Scientist: What is the target?

Colleague: It is large ribosomal subunit protein uL23 from the Parcubacteria group, or possibly one domain of it. The site combines an exposed strand edge with a neighbouring patch of helix and sheet.

Scientist: The target sequence is: MSKITHPIITEKANMLAAEGVYAFRVEKNANKFEIKKAVEGMYKVNVTRVNLVSVHPKRRVLRGRTGFKQGYKKALVSLKKGQKIELA

The starting design, a 90-residue minibinder, is: SGEDYVILYHATIIYYDKNDNEKKIDLIVTVPEEEAEEGEEEYKNAKIKEFIESLPLTKEDVESLKIIALELPENVRKQLEEKLEKIEKQ

Computed backbone of the complex, before any changes:
């Protein structure tokens, strides 16, 4: 089962790609080695670095109701110089 | 209680500096519960700025954090970018 949920395609994606960096939404339990292997297997590239941003869940109370803002995890994946991922 | 807080933003960043040392930043921005309903965006942004200014960042962190900042919420990103620019110029 893939640890990568989907690529993140934002207006900042072009700035990241210029640095050889691609952003992915990943499973919260994914570690950098699992992410590296998943990206390399899926896109046939060499990953040199994985940086992680984990946004933690938080509890919210709104008008007497308890809500929950779900957390998520992003991976910023750097590729070997000259390699690119074509994101649809 | 004086320990009742609302978390405005809580993220953990794991990155590698220029020397390939693994670094971890816990971005934890809170306000007292009684101020959460009244909090203006300016107050919340000031708390984010205060927290980011307290981070013990060095020039070795700049390259990686500039890239990571692009994936942070805009108000966090702006404050982090400003701090990184100051460090870069030192």
């Amino acid at each position: 089962m893939s640890k990568i949920t989907h690529p993140i395609i934002t207006e900042k994606a072009n700035m990241l790609a210029a640095e050889g960096v691609y952003a992915f939404r990943v499973e919260k339990n994914a570690n950098k080695f699992e992410i590296k292997k998943a990206v390399e297997g899926m896109y046939k590239v060499n990953v040199t670095r994985v940086n992680l941003v984990s946004v933690h869940p938080k509890r919210r109370v709104l008008r007497g109701r308890t809500g929950f803002k779900q957390g998520y995890k992003k991976a910023l994946v750097s590729l070997k110089k000259g390699q690119k991922i074509e994101l649809a | 209680s004086g320990e009742d807080y609302v978390i405005l933003y809580h993220a953990t960043i794991i990155y590698y500096d220029k020397n390939d040392n693994e670094k971890k930043i816990d971005l934890i921005v809170t306000v007292p519960e009684e101020e959460a309903e009244e909090g203006e965006e300016e107050y919340k942004n000031a708390k984010i700025k205060e927290f980011i200014e307290s981070l013990p960042l060095t020039k070795e962190d700049v390259e990686s954090l500039k890239i990571i900042a692009l994936e942070l919420p805009e108000n966090v990103r702006k404050q982090l970018e400003e701090k990184l620019e100051k460090i870069e110029k030192q």

What are our comparisons based on?

Colleague: Every structure and binding verdict here is computed, not measured. Each trial changes the parent sequence, meaning the best design so far, and is compared with it.

Scientist: Should the binder changes Ile14Ala/Tyr15Thr/Glu71Asn be avoided?

Colleague: Yes, predicted binding drops sharply. In the parent, Ile14 pairs its backbone with target Leu52, Tyr15 rests on target Asn51, and Glu71 forms a salt bridge to target Lys74. The variant has no reliable pose, and the blame can't be divided among the changes.

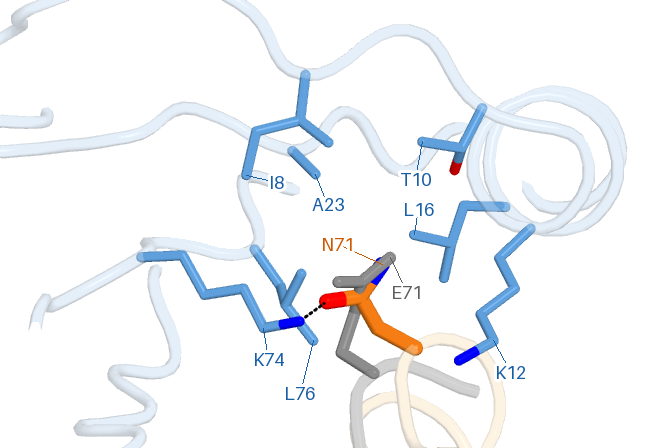
Glu71Asn near target Leu16, Ala23, Lys74 and Leu76, with the old side chain gray, the new one orange and target residues blue. The close-ups each come from a single predicted structure, whose polar contacts are dashed; a bond that most other predictions lack is treated as absent in the text.

Scientist: Does Glu71Asp disrupt association with the target?

Colleague: Yes, severely in the prediction, leaving no dependable pose. Glu71 lies against target Leu16, Ala23 and Leu76 while reaching Lys74. Aspartate keeps the charge but is one carbon shorter, so reach probably matters.

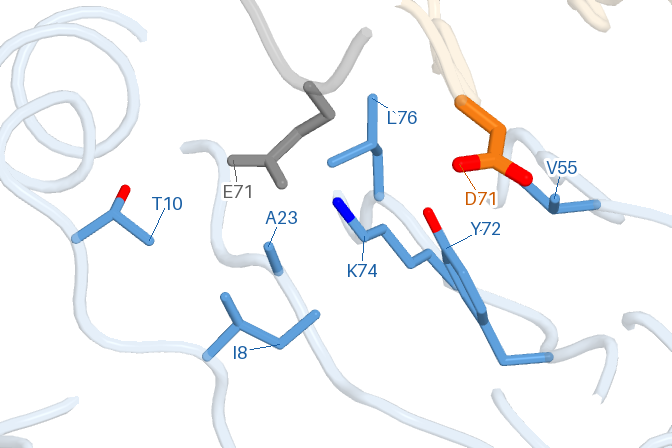
Glu71Asp laid onto the earlier design's pose, near target Ala23, Lys74 and Leu76.

Scientist: Does Asp17Lys tend to improve or spoil binding?

Colleague: It is predicted to do neither. Asp17, on the binder's first strand, only grazes target Arg49, and lysine finds no lasting partner. Binder Tyr16 loses a hydrogen bond to the target at Asn51 without evident cost. The parent stays.

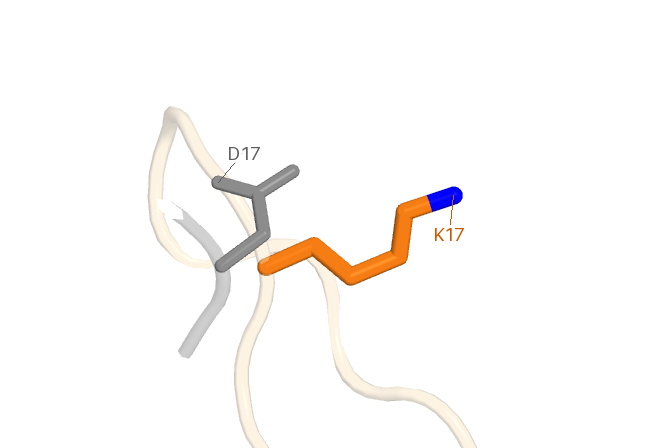
Asp17Lys, with no target residue close enough to be drawn.

Scientist: Is Ile14Thr something I'd regret ordering?

Colleague: No, predicted binding improves, and this becomes the parent. Both residues pair their backbone with target Leu52, so the contacts don't explain the gain. Threonine does keep the branched shape that suits a strand while being more polar.

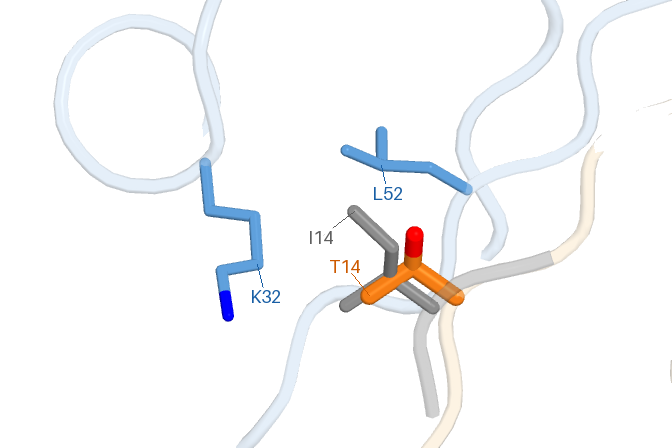
Ile14Thr beside target Lys32 and Leu52.

Scientist: In which direction does Tyr9Glu push binding?

Colleague: Steeply downward in the prediction. Tyr9 only brushes target Val55, whereas glutamate forms a salt bridge to target Lys58. But binder Ile7 loses its backbone pairing with target Arg59 and its packing on Val61. Loosening that end of the strand may outweigh the bridge and the contacts gained by binder Ala11 and Thr12.

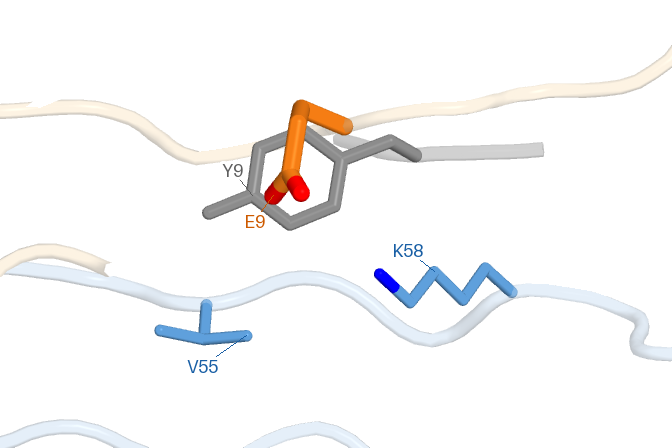
Tyr9Glu beside target Val55 and Lys58.

Scientist: Which way does binding move with Leu70Met?

Colleague: Downward, as modelled. Both residues, on the binder's second helix, lie against target Met15 and Leu16. The backbone hydrogen bond to target Lys12 shifts from binder position 70 to Leu72, and binder His10 loses a hydrogen bond to target Arg59. Leucine's compact shape may fit better.

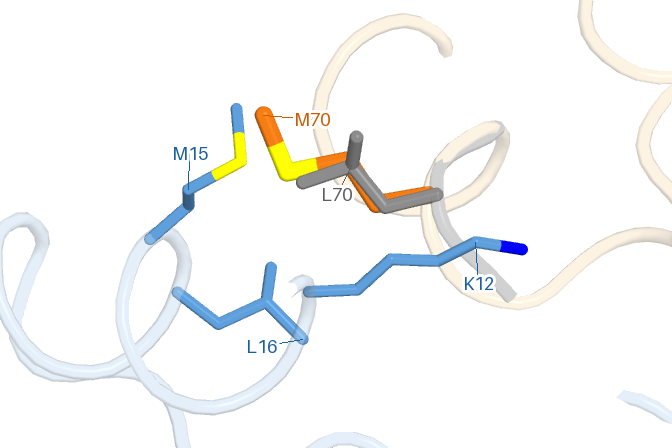
Leu70Met among target Lys12, Met15 and Leu16.

Scientist: Should Ser64Thr/Ile67Lys be avoided?

Colleague: No, the pair boosts predicted binding and is carried forward. Position 64 trades a faint touch on target Arg49 for one on Asn51. Ile67 sits on target Val21, while lysine lies against Leu16 and Glu19, plausibly suiting both with its hydrocarbon stem and positive tip. The binder's first strand also gains contacts in its middle and loses some near its start. Neither change can take sole credit.

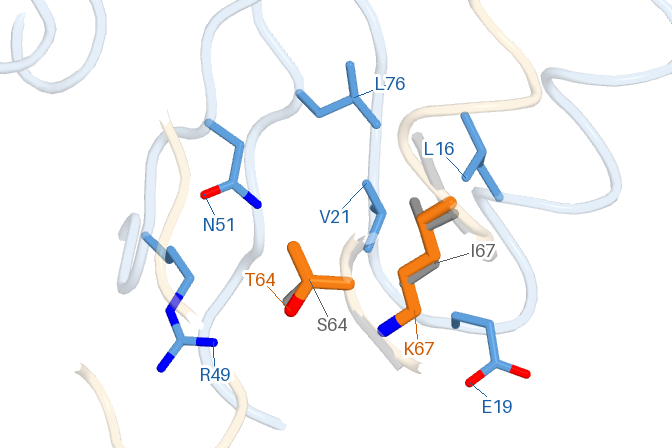
Ser64Thr/Ile67Lys near target Leu16, Glu19, Val21, Arg49 and Asn51.

Scientist: Does Ile7Val disrupt association?

Colleague: Yes, predicted association weakens. Valine packs against target Lys58, which isoleucine only skims. Farther along, however, target Lys32 loses its hydrogen bond from binder Tyr16 and its salt bridge from binder Glu22, which may cost more than the new contacts return.

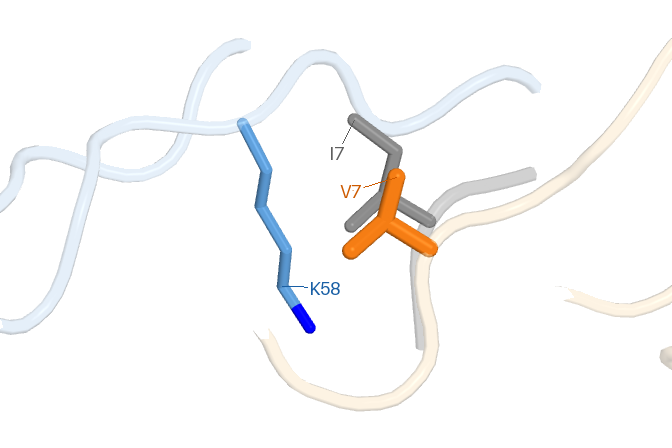
Ile7Val beside target Lys58.

Scientist: Would Glu71Tyr improve or spoil binding?

Colleague: It is expected to spoil it. The ring adds packing against target Ile8 and Ala13 but gives up the salt bridge and hydrogen bond to Lys74. Alongside the aspartate result, this suggests the position needs both length and negative charge.

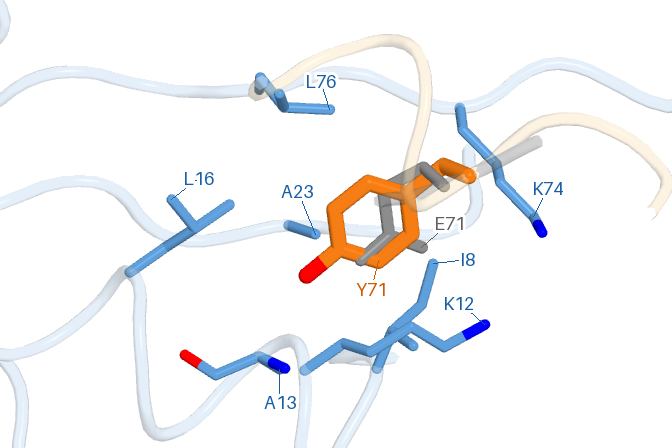
Glu71Tyr among target Ile8, Ala13, Leu16, Ala23, Lys74 and Leu76.

Scientist: Would I regret ordering Tyr9Ile/His10Leu?

Colleague: Probably; predicted binding gets much worse. Position 9 remains marginal, and leucine keeps histidine's backbone pairing and packing with target His56. Elsewhere, binder Leu8 and Tyr16 lose hydrogen bonds to target Lys58 and Lys32, respectively. The strand may sit less well, but neither change is isolated.

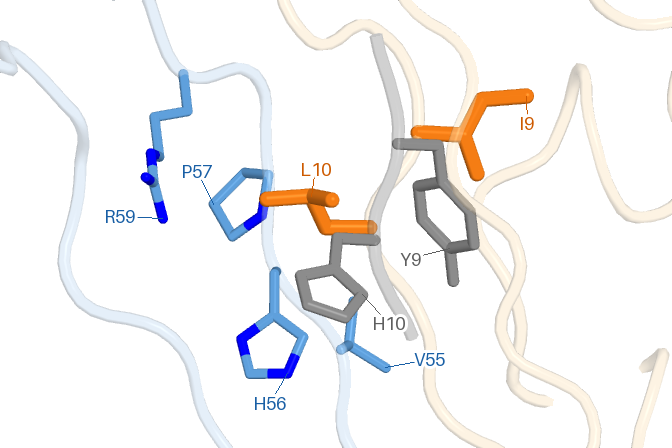
Tyr9Ile/His10Leu near target Val55, His56, Pro57 and Arg59.

Scientist: Where does Glu33Leu/Leu70Gln push binding?

Colleague: Downward, by the calculation. Loop position 33 goes from no stable contact to grazing target Val61. Glutamine still touches target Leu16, though a polar group may suit that greasy neighbour poorly. Target Lys32 also loses its polar links to binder Tyr16 and Glu22. Either change could be responsible.

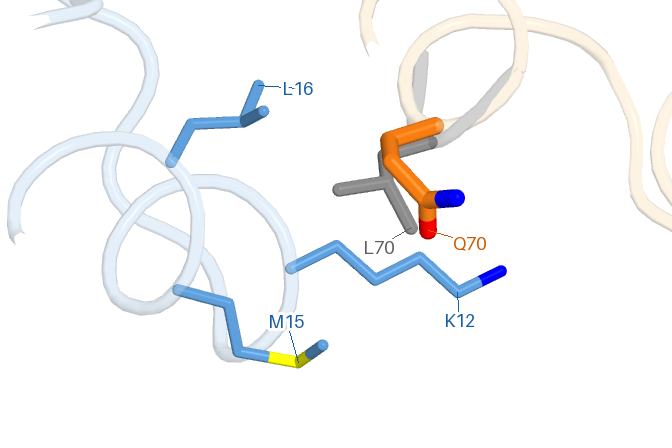
Leu70Gln near target Lys12, Met15 and Leu16.

Scientist: Which direction does binding move with Asp20His?

Colleague: Downward in the prediction. Asp20, on the binder's second strand, forms a salt bridge to target Arg49, while histidine lacks the negative charge and holds no contact. The polar links to target Lys32 go too, so the aspartate may steady this whole corner.

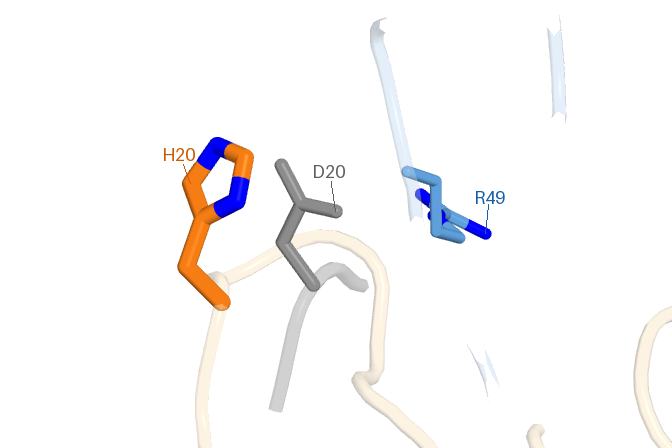
Asp20His beside target Arg49.

Scientist: Should Ser1Gly/Asp20Ile/Pro73Leu be avoided?

Colleague: Yes, predicted binding falls heavily, and no credible pose emerges. Ser1 and Pro73 only brush target Arg63 and Tyr72, respectively. Removing the bridge from Asp20 to target Arg49 is a plausible cause, but replacing proline could also reshape the binder's loop.

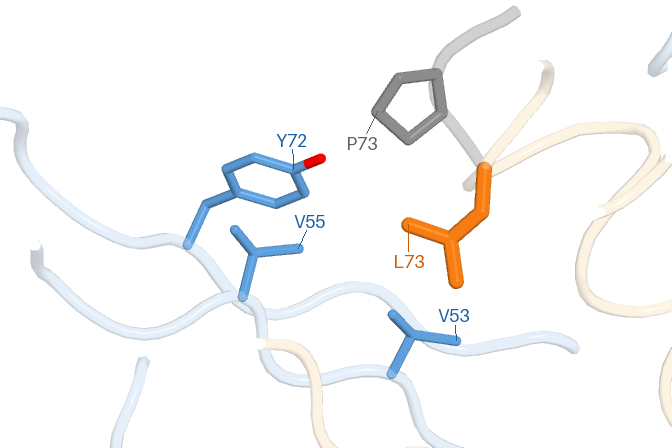
Pro73Leu near target Val53, Val55 and Tyr72.

Scientist: Does Lys67Arg disrupt association?

Colleague: Yes, modelled association suffers. Arginine keeps the packing on target Leu16 and turns the contact with Glu19 into a salt bridge. That looks favorable, so the contacts don't account for the loss.

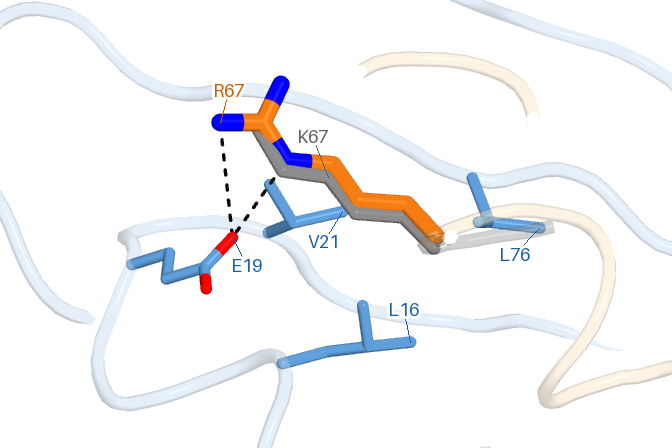
Lys67Arg near target Leu16, Glu19, Val21 and Leu76.

Scientist: Does Ile7Val/Ala11Ile/Glu60Asp tend to improve or spoil binding?

Colleague: It improves predicted binding, and all three changes enter the parent. Val7 lightly touches target Arg59 as well as Lys58, and position 60 stays out of contact. Ile11 rests on target Val55 as alanine does, but offers more hydrophobic surface and favors a strand. Since Ile7Val alone does worse, Ala11Ile is a tempting explanation, though no variant isolates it.

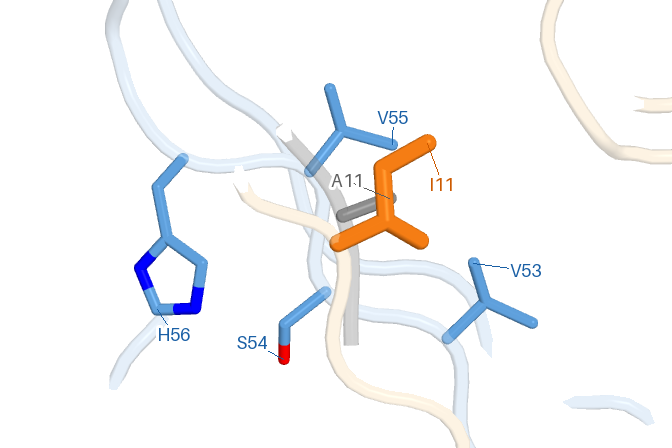
Ala11Ile beside target Val53, Ser54, Val55 and His56.

Scientist: On this parent, would I regret ordering Tyr9Glu?

Colleague: No, predicted binding improves, and the change is kept. Tyrosine only skims target Lys58, while glutamate packs against it and forms a salt bridge. Binder Val7 gains backbone pairing with target Arg59, and binder Glu40 bridges to that arginine, although binder Lys44 comes near the like-charged target Lys58. On the earlier parent, this change costs the pairing at position 7, so its value seems to depend on whether that end of the strand holds.

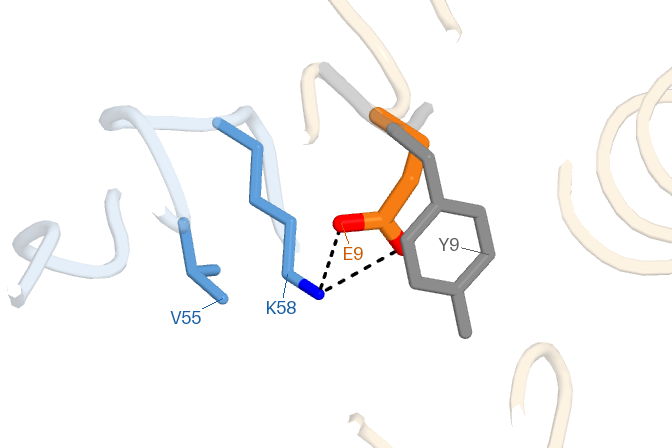
Tyr9Glu beside target Val55 and Lys58.

Scientist: In which direction does Ile68Arg push binding?

Colleague: Far downward in the prediction, with no trustworthy pose. Ile68, on the second helix, packs against target Asn51. A long, charged side chain probably fits poorly there, and target Lys74 may repel it.

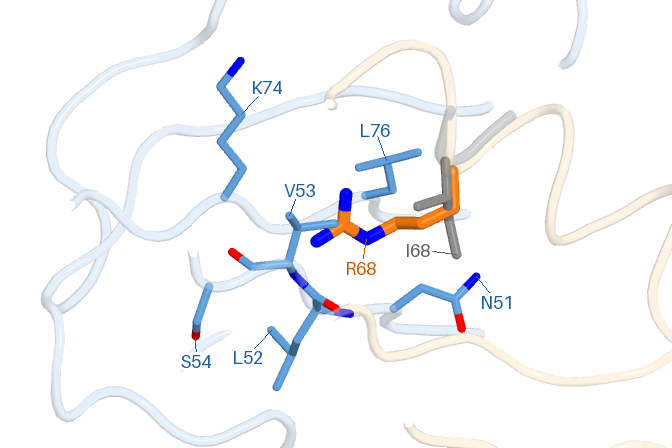
Ile68Arg laid onto the earlier design's pose, near target Asn51, Val53, Lys74 and Leu76.

Scientist: Which way does binding move with Leu70Arg?

Colleague: Downward, as computed. Arginine retains leucine's packing on target Lys12 and Leu16, but binder Glu71 loses its packing on target Ala23 and its backbone hydrogen bond to Lys74. As with methionine, a longer side chain here may unsettle its neighbours.

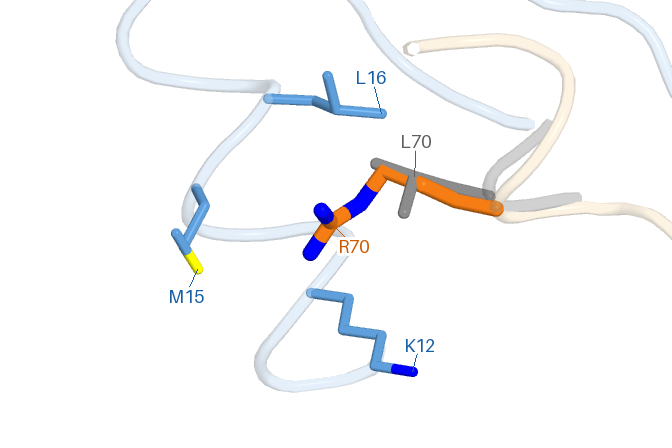
Leu70Arg among target Lys12, Met15 and Leu16.

Scientist: Which design is best overall?

Colleague: The one carrying Ile7Val/Tyr9Glu/Ala11Ile/Ile14Thr/Glu60Asp/Ser64Thr/Ile67Lys. It is predicted to bind far better than the start, with a confidently modelled interface.

Its sequence is: SGEDYVVLEHITITYYDKNDNEKKIDLIVTVPEEEAEEGEEEYKNAKIKEFIESLPLTKDDVETLKKIALELPENVRKQLEEKLEKIEKQ

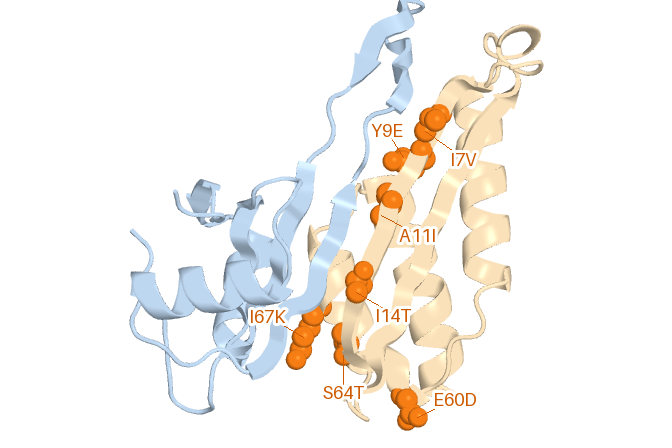
The final complex, with the target pale blue, the binder pale orange and side chains that differ from the start as orange spheres.

Scientist: So what does this target want from a binder?

Colleague: The predictions favor a strand whose backbone pairs along the target's edge, with binder positions 7, 10, 12 and 14 meeting target Arg59, His56, Ser54 and Leu52. Threonine is preferred over isoleucine at 14. The best design also sets hydrophobic Ile11 on target Val55 and aromatic Tyr16 against target Lys32 and Arg49.

They also favor acidic side chains facing the target's positive charges: binder Glu71 to Lys74, Asp20 to Arg49, Glu22 to Lys32 and, provided the strand stays paired, Glu9 to Lys58. On the binder's second helix, they favor hydrophobic Ile68 and Leu70, with Lys67 spanning target Leu16 and Glu19.

They argue against shortening Glu71, removing the charge at 20 or 71, methionine at 70, and arginine at 67, 68 or 70. An added contact is no guarantee of better predicted binding, especially when strand pairing or the links to target Lys32 are lost with it.